A binder for this site on the NUMOD4 motif has a mixed surface to match. Strands, loops and a helix place hydrophobic side chains beside charged groups and exposed backbone, and polar groups that lose their water on binding need new partners.

The target sequence: MKFLPVVGWEGIYQVNECGDVISLPRVILRRDGTKQRFNGGPLKQFLNTNGYCVVRLSDASNGRREIARVHRLVQKHFYRILMVSPR

The starting nanobody: EVQLVESGGGLVQAGGSLRLFCAASGFTFSDYYMAWLRQAPGKRREWVALISRDGIANYADSVKDRFTISRDNAKNTVSLQMNSLKPEDTAIYFCARPGFWSPPLWGQGTQVTVSS

The predicted pose of the binder on its target:
Amino acid sequence: MKFLPVVGWEGIYQVNECGDVISLPRVILRRDGTKQRFNGGPLKQFLNTNGYCVVRLSDASNGRREIARVHRLVQKHFYRILMVSPR
Amino acid sequence: EVQLVESGGGLVQAGGSLRLFCAASGFTFSDYYMAWLRQAPGKRREWVALISRDGIANYADSVKDRFTISRDNAKNTVSLQMNSLKPEDTAIYFCARPGFWSPPLWGQGTQVTVSS
Repeated sequence: MKFLPVVGWEGIYQVNECGDVISLPRVILRRDGTKQRFNGGPLKQFLNTNGYCVVRLSDASNGRREIARVHRLVQKHFYRILMVSPR
Repeated sequence: EVQLVESGGGLVQAGGSLRLFCAASGFTFSDYYMAWLRQAPGKRREWVALISRDGIANYADSVKDRFTISRDNAKNTVSLQMNSLKPEDTAIYFCARPGFWSPPLWGQGTQVTVSS
């Protein structure tokens, strides 16, 4: 299955049509001039109180954090292509 | 008809083990993440374990290292191996198909009682 960038998190996270979410391997430069390596890999998911899978997203470069419902991340790429049936 | 049917609950002494089973039908099981939740008397339902389509598991902190979720996509089953049980683990345990394109679905639950 094809992984596409999570909208708004390009370069950091990707998602596929089945709801798998991964972090990308990357290197960032810290303020002290040293490099920090992220190895990437599958994100652990958990359930919110309404029974939907969620992931914690974070961007170490700016401190941005979000708990996101996985199906909504998928919808931004796959819903429009696969599931829009206006008729 | 979509169904989740739990089994394997019962009474067990503290420190003991129990294995729960969930039989799924009516949907393409291998396409979904699956989960176990529990509800103790007077408490909100809490998630216990979640397993991806390919077997990657995550656990609530309270059960980490004691419980193991697994799935058999050929048999459409999810199981929960519960070791080192404590009285605090006493609850009704529910098999769940997490919400995605369809709303979340729960079984009827199976009672687990851990005596001291």

Every structure and outcome here comes from computational prediction, not measurement. Each round alters the template, meaning the best design so far. Numbering runs sequentially along each chain, not by an antibody scheme, and residues belong to the nanobody unless marked as the target's.

## Round 1

Problem: Is A35L predicted to give a stronger binder, a weaker binder or no change?

Solution: A much weaker one. A35 in CDR1 only grazes target L47, and with leucine there the nanobody cannot be placed reliably. The position probably lacks room for a larger side chain. The template keeps alanine.

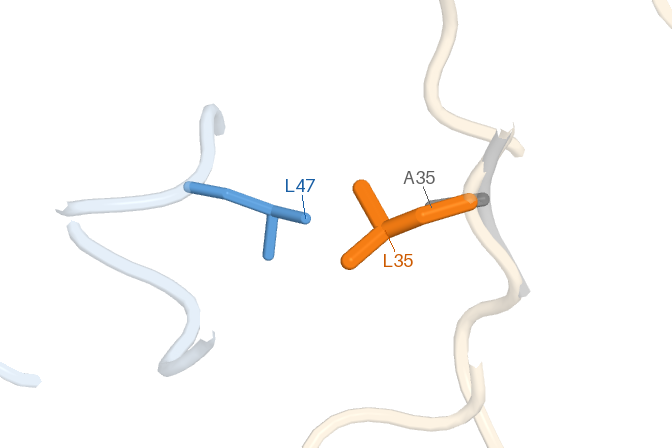
A35L is overlaid on the template's pose near target L47, with the old side chain gray, the new one orange and the target blue. The close-ups each come from a single predicted structure, whose polar contacts are dashed; the discussion ignores those that don't recur across predictions.

## Round 2

Problem: Can I make P98G without worrying about losing binding?

Solution: No, predicted binding drops sharply. P98 in CDR3 rests against target L47 and C53, while the glycine variant has no convincing bound arrangement. Glycine removes nonpolar surface and frees the backbone, and either could matter. Proline stays.

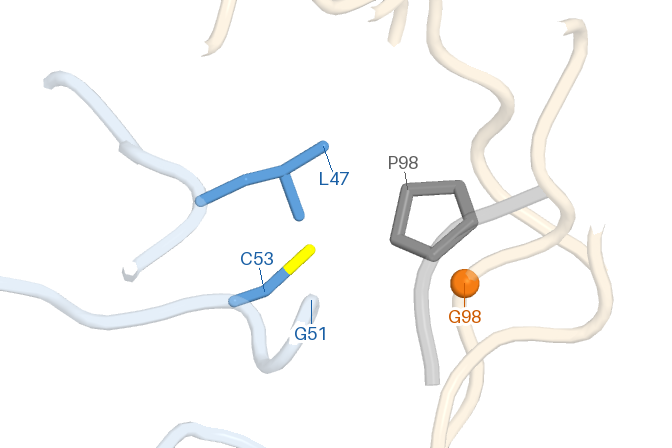
P98G is shown with target L47, G51 and C53.

## Round 3

Problem: How does R53Y affect the bound state?

Solution: The modelled bound state is destabilised. R53 in CDR2 lies against target C18 and forms a salt bridge with target D20. Tyrosine cannot supply that positive charge, which may be why the variant's placement is uncertain. The template is unchanged.

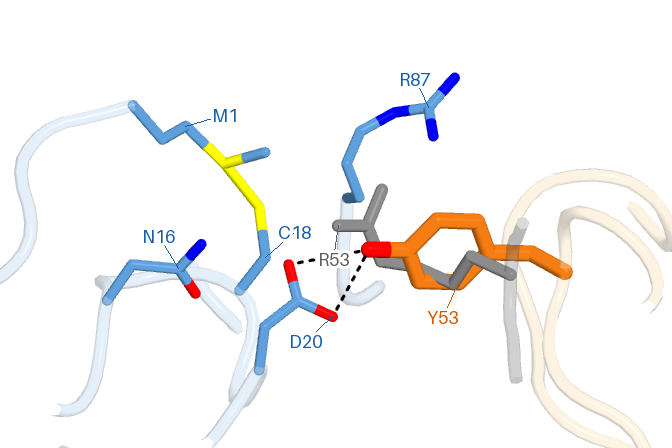
R53Y is shown with target residues including N16, C18 and D20.

## Round 4

Problem: Where does G99F/P103F belong: stronger, weaker or unchanged?

Solution: Far weaker in the prediction, so neither substitution is kept. In CDR3, G99 makes a backbone-to-backbone hydrogen bond with target G51, and P103 brushes target Y52. No dependable complex emerges with the phenylalanines. Their rings may crowd this close approach, though their effects cannot be separated.

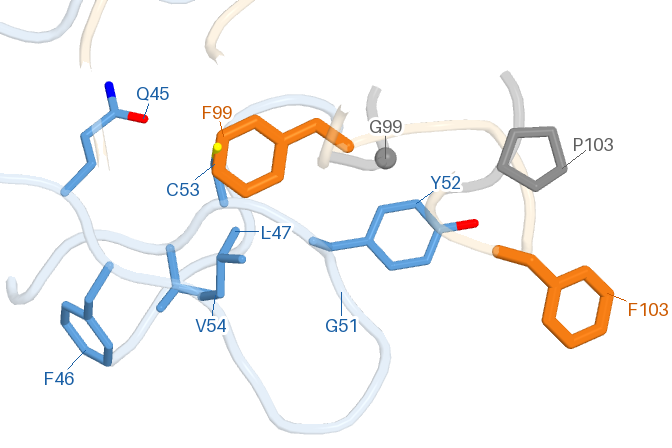
G99F/P103F is overlaid on the template's pose, with target residues including L47, G51, Y52 and C53.

## Round 5

Problem: Is binding expected to hold up under R53K/P104R?

Solution: No, it is expected to fall steeply, and the pair is discarded. R53 pairs with target D20, and P104 in CDR3 sits against target G51 and Y52. Lysine keeps the charge but changes reach and hydrogen-bond geometry, while arginine replaces a compact ring with a long cation. The variant has no trustworthy pose, and either substitution could be responsible.

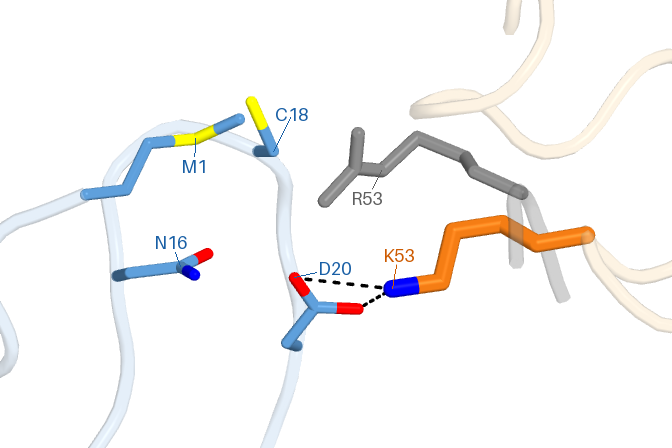
R53K is shown with target M1, N16, C18 and D20.

## Round 6

Problem: How would you characterise the impact of S52Y/F100L on the bound state?

Solution: The predicted bound state is stabilised, and this becomes the template. S52 in CDR2 has no consistent partner, whereas tyrosine lies against target Q45 and hydrogen-bonds to the backbone of target L43 and Q45. In CDR3, leucine keeps phenylalanine's contacts with target C18, H71 and V74, loses target G19 and V70, and adds a hydrogen bond from its backbone to target Q75.

Elsewhere, W101 gains target F78 and a hydrogen bond to the backbone of target E17. Against that, Y33 loses target C53, I56 loses target P42, and K64 approaches the like-charged target K44. The new hydrogen bonds plausibly outweigh these costs, but neither substitution can be credited alone.

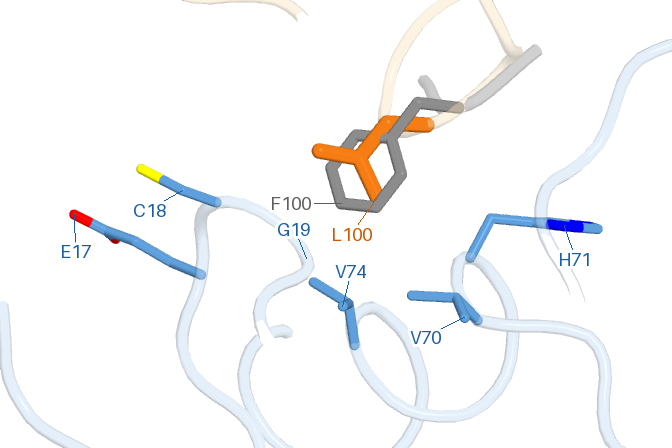
F100L is shown with target residues including C18, H71 and V74.

## Round 7

Problem: Does S102E make a stronger binder, a weaker one or no difference?

Solution: Predicted binding is about the same, so the template keeps serine. Neither side chain at this CDR3 position engages the target consistently. Neighbouring W101 trades contact with target Q75 for target R80, perhaps an even exchange.

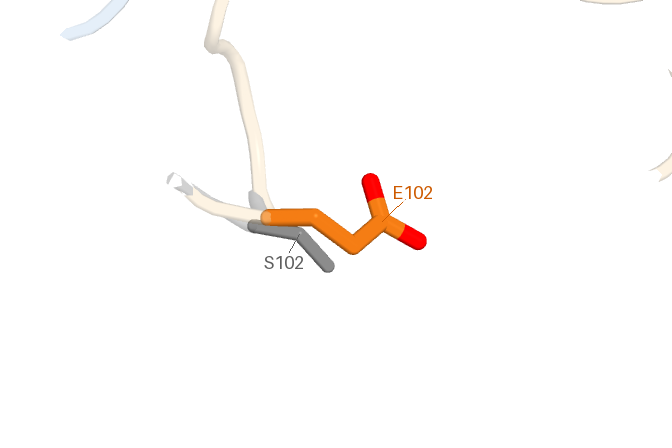
S102E is shown with no target residue near enough to draw.

## Round 8

Problem: Can R53D be introduced without sacrificing binding?

Solution: No, a large loss is predicted. R53 touches target C18, hydrogen-bonds to its backbone and pairs with target D20. The aspartate variant finds no clear binding position, probably because a short acid both removes the salt bridge and repels target D20. Arginine stays.

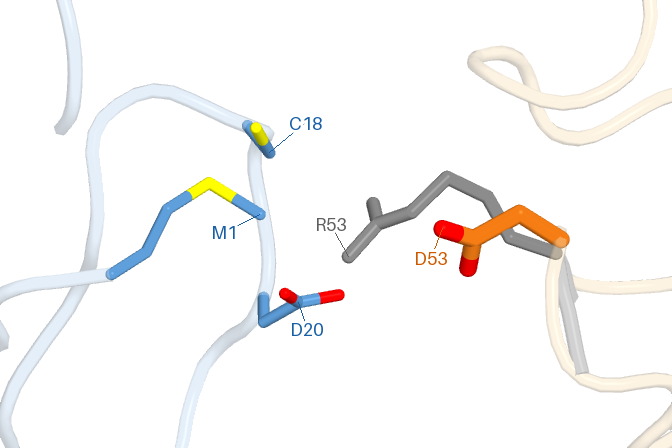
R53D is overlaid on the template's pose beside target M1, C18 and D20.

## Round 9

Problem: What does G99H do to the bound state?

Solution: It strongly destabilises the computed complex and is not kept. G99 bonds backbone to backbone with target G51, but with histidine the binding mode becomes uncertain. This single substitution suggests that the close approach needs glycine's small size or unusual backbone angles.

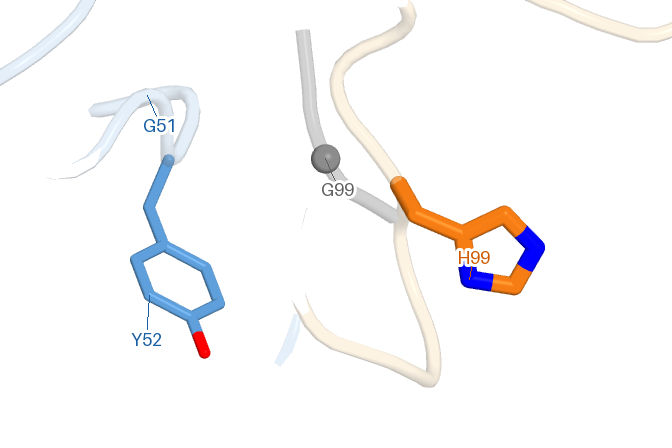
G99H is shown with target G51 and Y52.

## Round 10

Problem: Which bin fits R53K/L100E: stronger binder, weaker binder or no change?

Solution: Much weaker, as modelled, and the template stands. R53 engages target C18 and D20, and L100 covers target C18, H71 and V74, while the variant cannot be positioned with confidence. Glutamate would bring charge onto a largely nonpolar patch, but lysine may also contribute, since it appears in the losing pair of round 5.

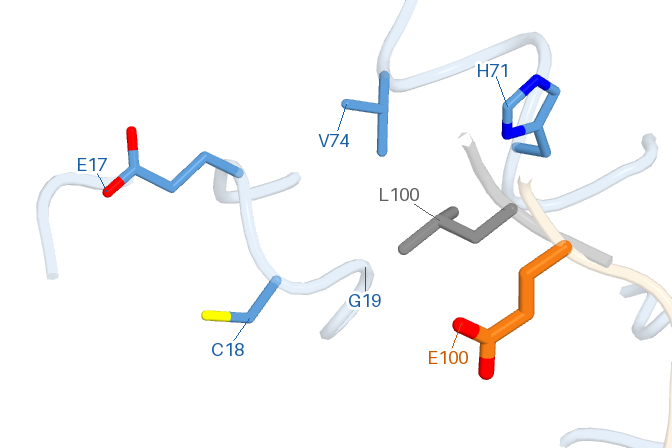
L100E is shown with target E17, C18, G19, H71 and V74.

## Round 11

Problem: Can I make Y52Q and expect to retain binding?

Solution: Yes, binding is predicted to improve, and this becomes the template. Like tyrosine, glutamine lies against target Q45 and hydrogen-bonds to its backbone, although the bond to target L43 is absent in this model. Y33 gains a hydrogen bond to the backbone of target G19, I56 regains target P42, and K64 is no longer close to target K44, while W106 loses target G51. A slimmer polar side chain may let the surrounding interface settle better.

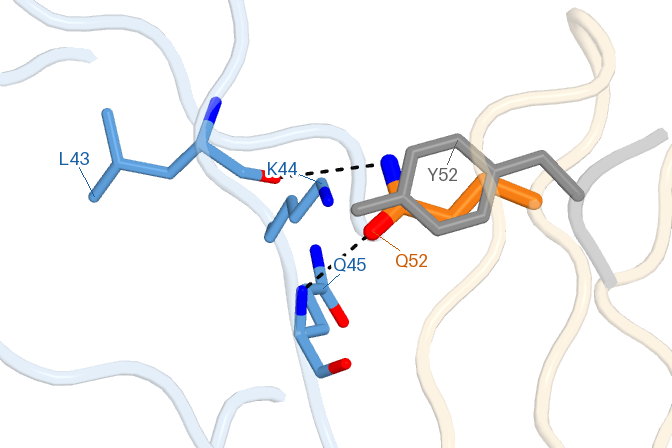
Y52Q is shown with target L43, K44 and Q45.

## Round 12

Problem: How does the bound state respond to L50N/W101D?

Solution: It is greatly destabilised in the prediction, and the pair is dropped. L50 in CDR2 nestles against target Q45, F46 and C53, whereas asparagine offers only a hydrogen bond to the backbone of target Q45. W101 covers target V74 and F78 and bonds to the backbone of target E17, whereas aspartate holds no lasting contact. Y33 and Q52 also lose hydrogen bonds to the target backbone. Lost hydrophobic burial at either or both positions is a likely cause.

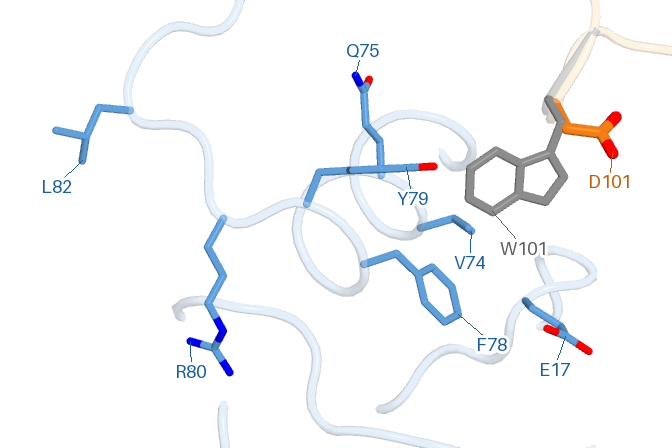
W101D is shown with target residues including E17, V74, Q75 and F78.

## Round 13

Problem: Should Y33E be classed as stronger, weaker or unchanged?

Solution: Far weaker, by prediction. Y33 in CDR1 lies against target D20 and Q45 and hydrogen-bonds to both, as well as to the backbone of target G19. Glutamate retains only a hydrogen bond to target Q45, and its charge is probably unwelcome near target D20. Tyrosine stays.

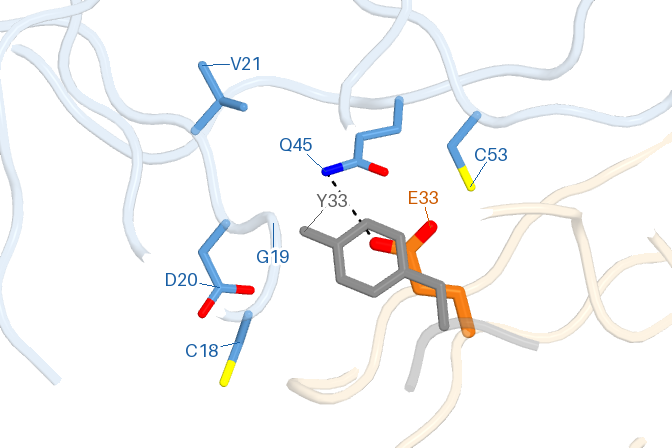
Y33E is shown with target residues including G19, D20 and Q45.

## Round 14

Problem: Can S102E be added to the template that now carries Q52 without losing binding?

Solution: Yes, computed binding improves, and the substitution joins the template. Neither serine nor glutamate has a steady partner on the target, so the contacts do not explain the gain. The same substitution is neutral in round 7, so its benefit may depend on the surrounding sequence.

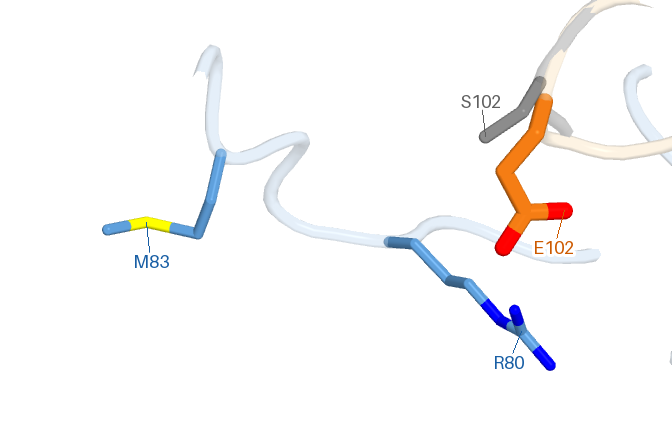
S102E is shown with target R80 and M83.

## Round 15

Problem: What is the effect of N58Y/L100I on the bound state?

Solution: The modelled complex is much less stable, and the template stands. N58 in CDR2 hydrogen-bonds to the backbone of target Q45, while tyrosine instead leans on target K44. Isoleucine gives up leucine's packing against target C18 and H71, and its backbone bonds to target Q75. Q52 also loses target Q45 and D31 loses target C18, although W106 regains target G51. Disrupted hydrogen bonding along the target backbone, a poor fit for isoleucine's branching, or both could explain the loss.

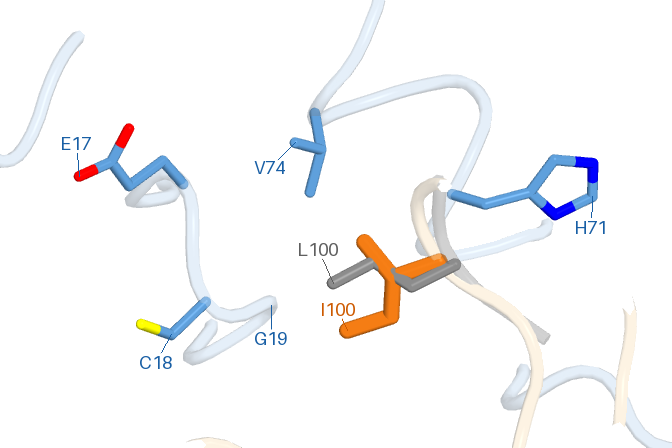
L100I is shown with target E17, C18, G19, H71 and V74.

## Round 16

Problem: Does Y32H strengthen binding, weaken it or leave it alone?

Solution: Predicted binding is essentially unchanged, and tyrosine is retained. Y32 in CDR1 only skims target R80, and histidine has no persistent contact, which suggests a peripheral position. L100 picks up target G19 and W106 picks up target G51, without evident benefit.

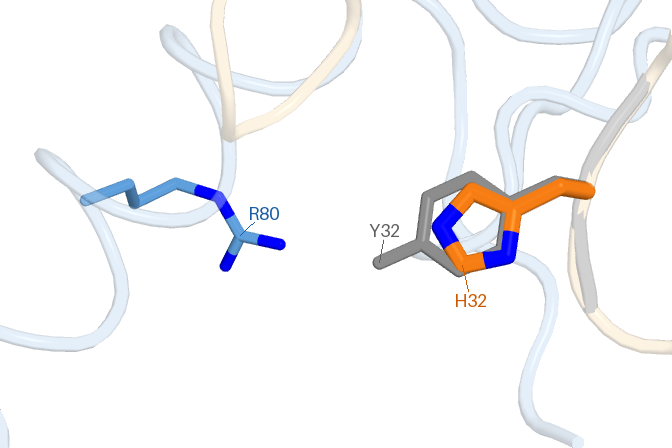
Y32H is shown with target R80.

## Round 17

Problem: Can I adopt Q52E/G99K without a cost in binding?

Solution: No, the expected cost is large, and neither is kept. In this template Q52 hydrogen-bonds to the backbone of target L43 and Q45, and G99 to that of target G51. The variant yields no credible complex. Charged glutamate cannot donate hydrogen bonds as glutamine does, but round 9 suggests that replacing glycine could be enough by itself.

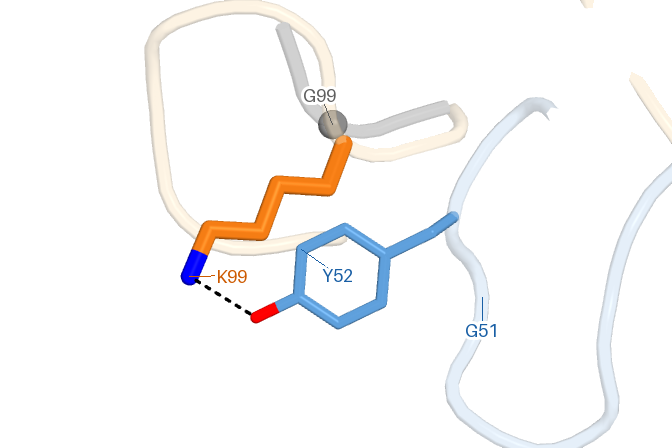
G99K is shown with target G51 and Y52.

## Round 18

Problem: How does A35L affect the bound state of the current template?

Solution: It is predicted to be severely destabilised, so alanine stays. As in round 1, A35 lightly touches target L47, and leucine leaves the nanobody without a well-defined pose. The intervening substitutions apparently create no extra room here.

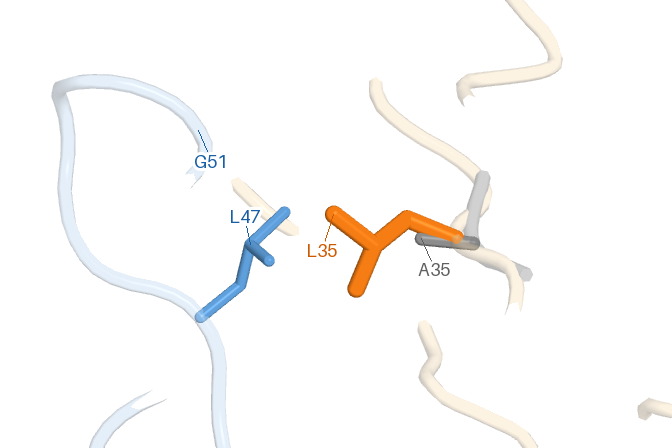
A35L is overlaid on the template's pose near target L47 and G51.

## What the target wants

The best design is the template from round 14, which carries S52Q/F100L/S102E relative to the start. It is predicted to bind far better than the starting nanobody, and its interface is modelled with confidence.

Its sequence: EVQLVESGGGLVQAGGSLRLFCAASGFTFSDYYMAWLRQAPGKRREWVALIQRDGIANYADSVKDRFTISRDNAKNTVSLQMNSLKPEDTAIYFCARPGLWEPPLWGQGTQVTVSS

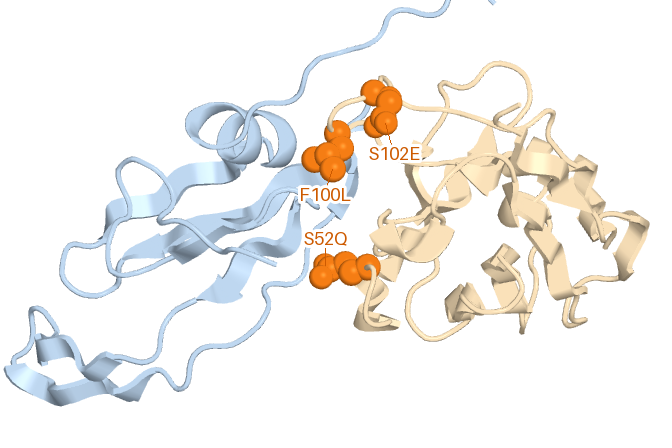
The whole final complex shows the target in pale blue and the nanobody in pale orange, with the S52Q/F100L/S102E side chains as orange spheres.

The predictions favour hydrogen-bond donors along the polar part of the site. Target D20 is served by the hydroxyl of Y33 and the positive charge of R53, while the amides of Q52 and N58 meet the backbone around target Q45. At position 52, glutamine fares better than tyrosine.

They also favour nonpolar cover on two patches. Framework L37 and W47, together with L50 and P98, cover target F46, L47 and C53. L100 meets target C18 and H71, and the broad ring of W101 lies against target V74, F78 and their neighbours. The preferences at positions 50, 58, 100 and 101, and for P104 against target G51 and Y52, are less certain because they rest on paired substitutions. Positions 32 and 102 appear tolerant, with glutamate at 102 neutral or helpful.

The predictions disfavour bulk at A35 or G99, loss of the ring at P98, and replacement of Y33 or R53, especially by an acid facing target D20. Acids at positions 100 and 101 also appear only in designs predicted to bind much more weakly.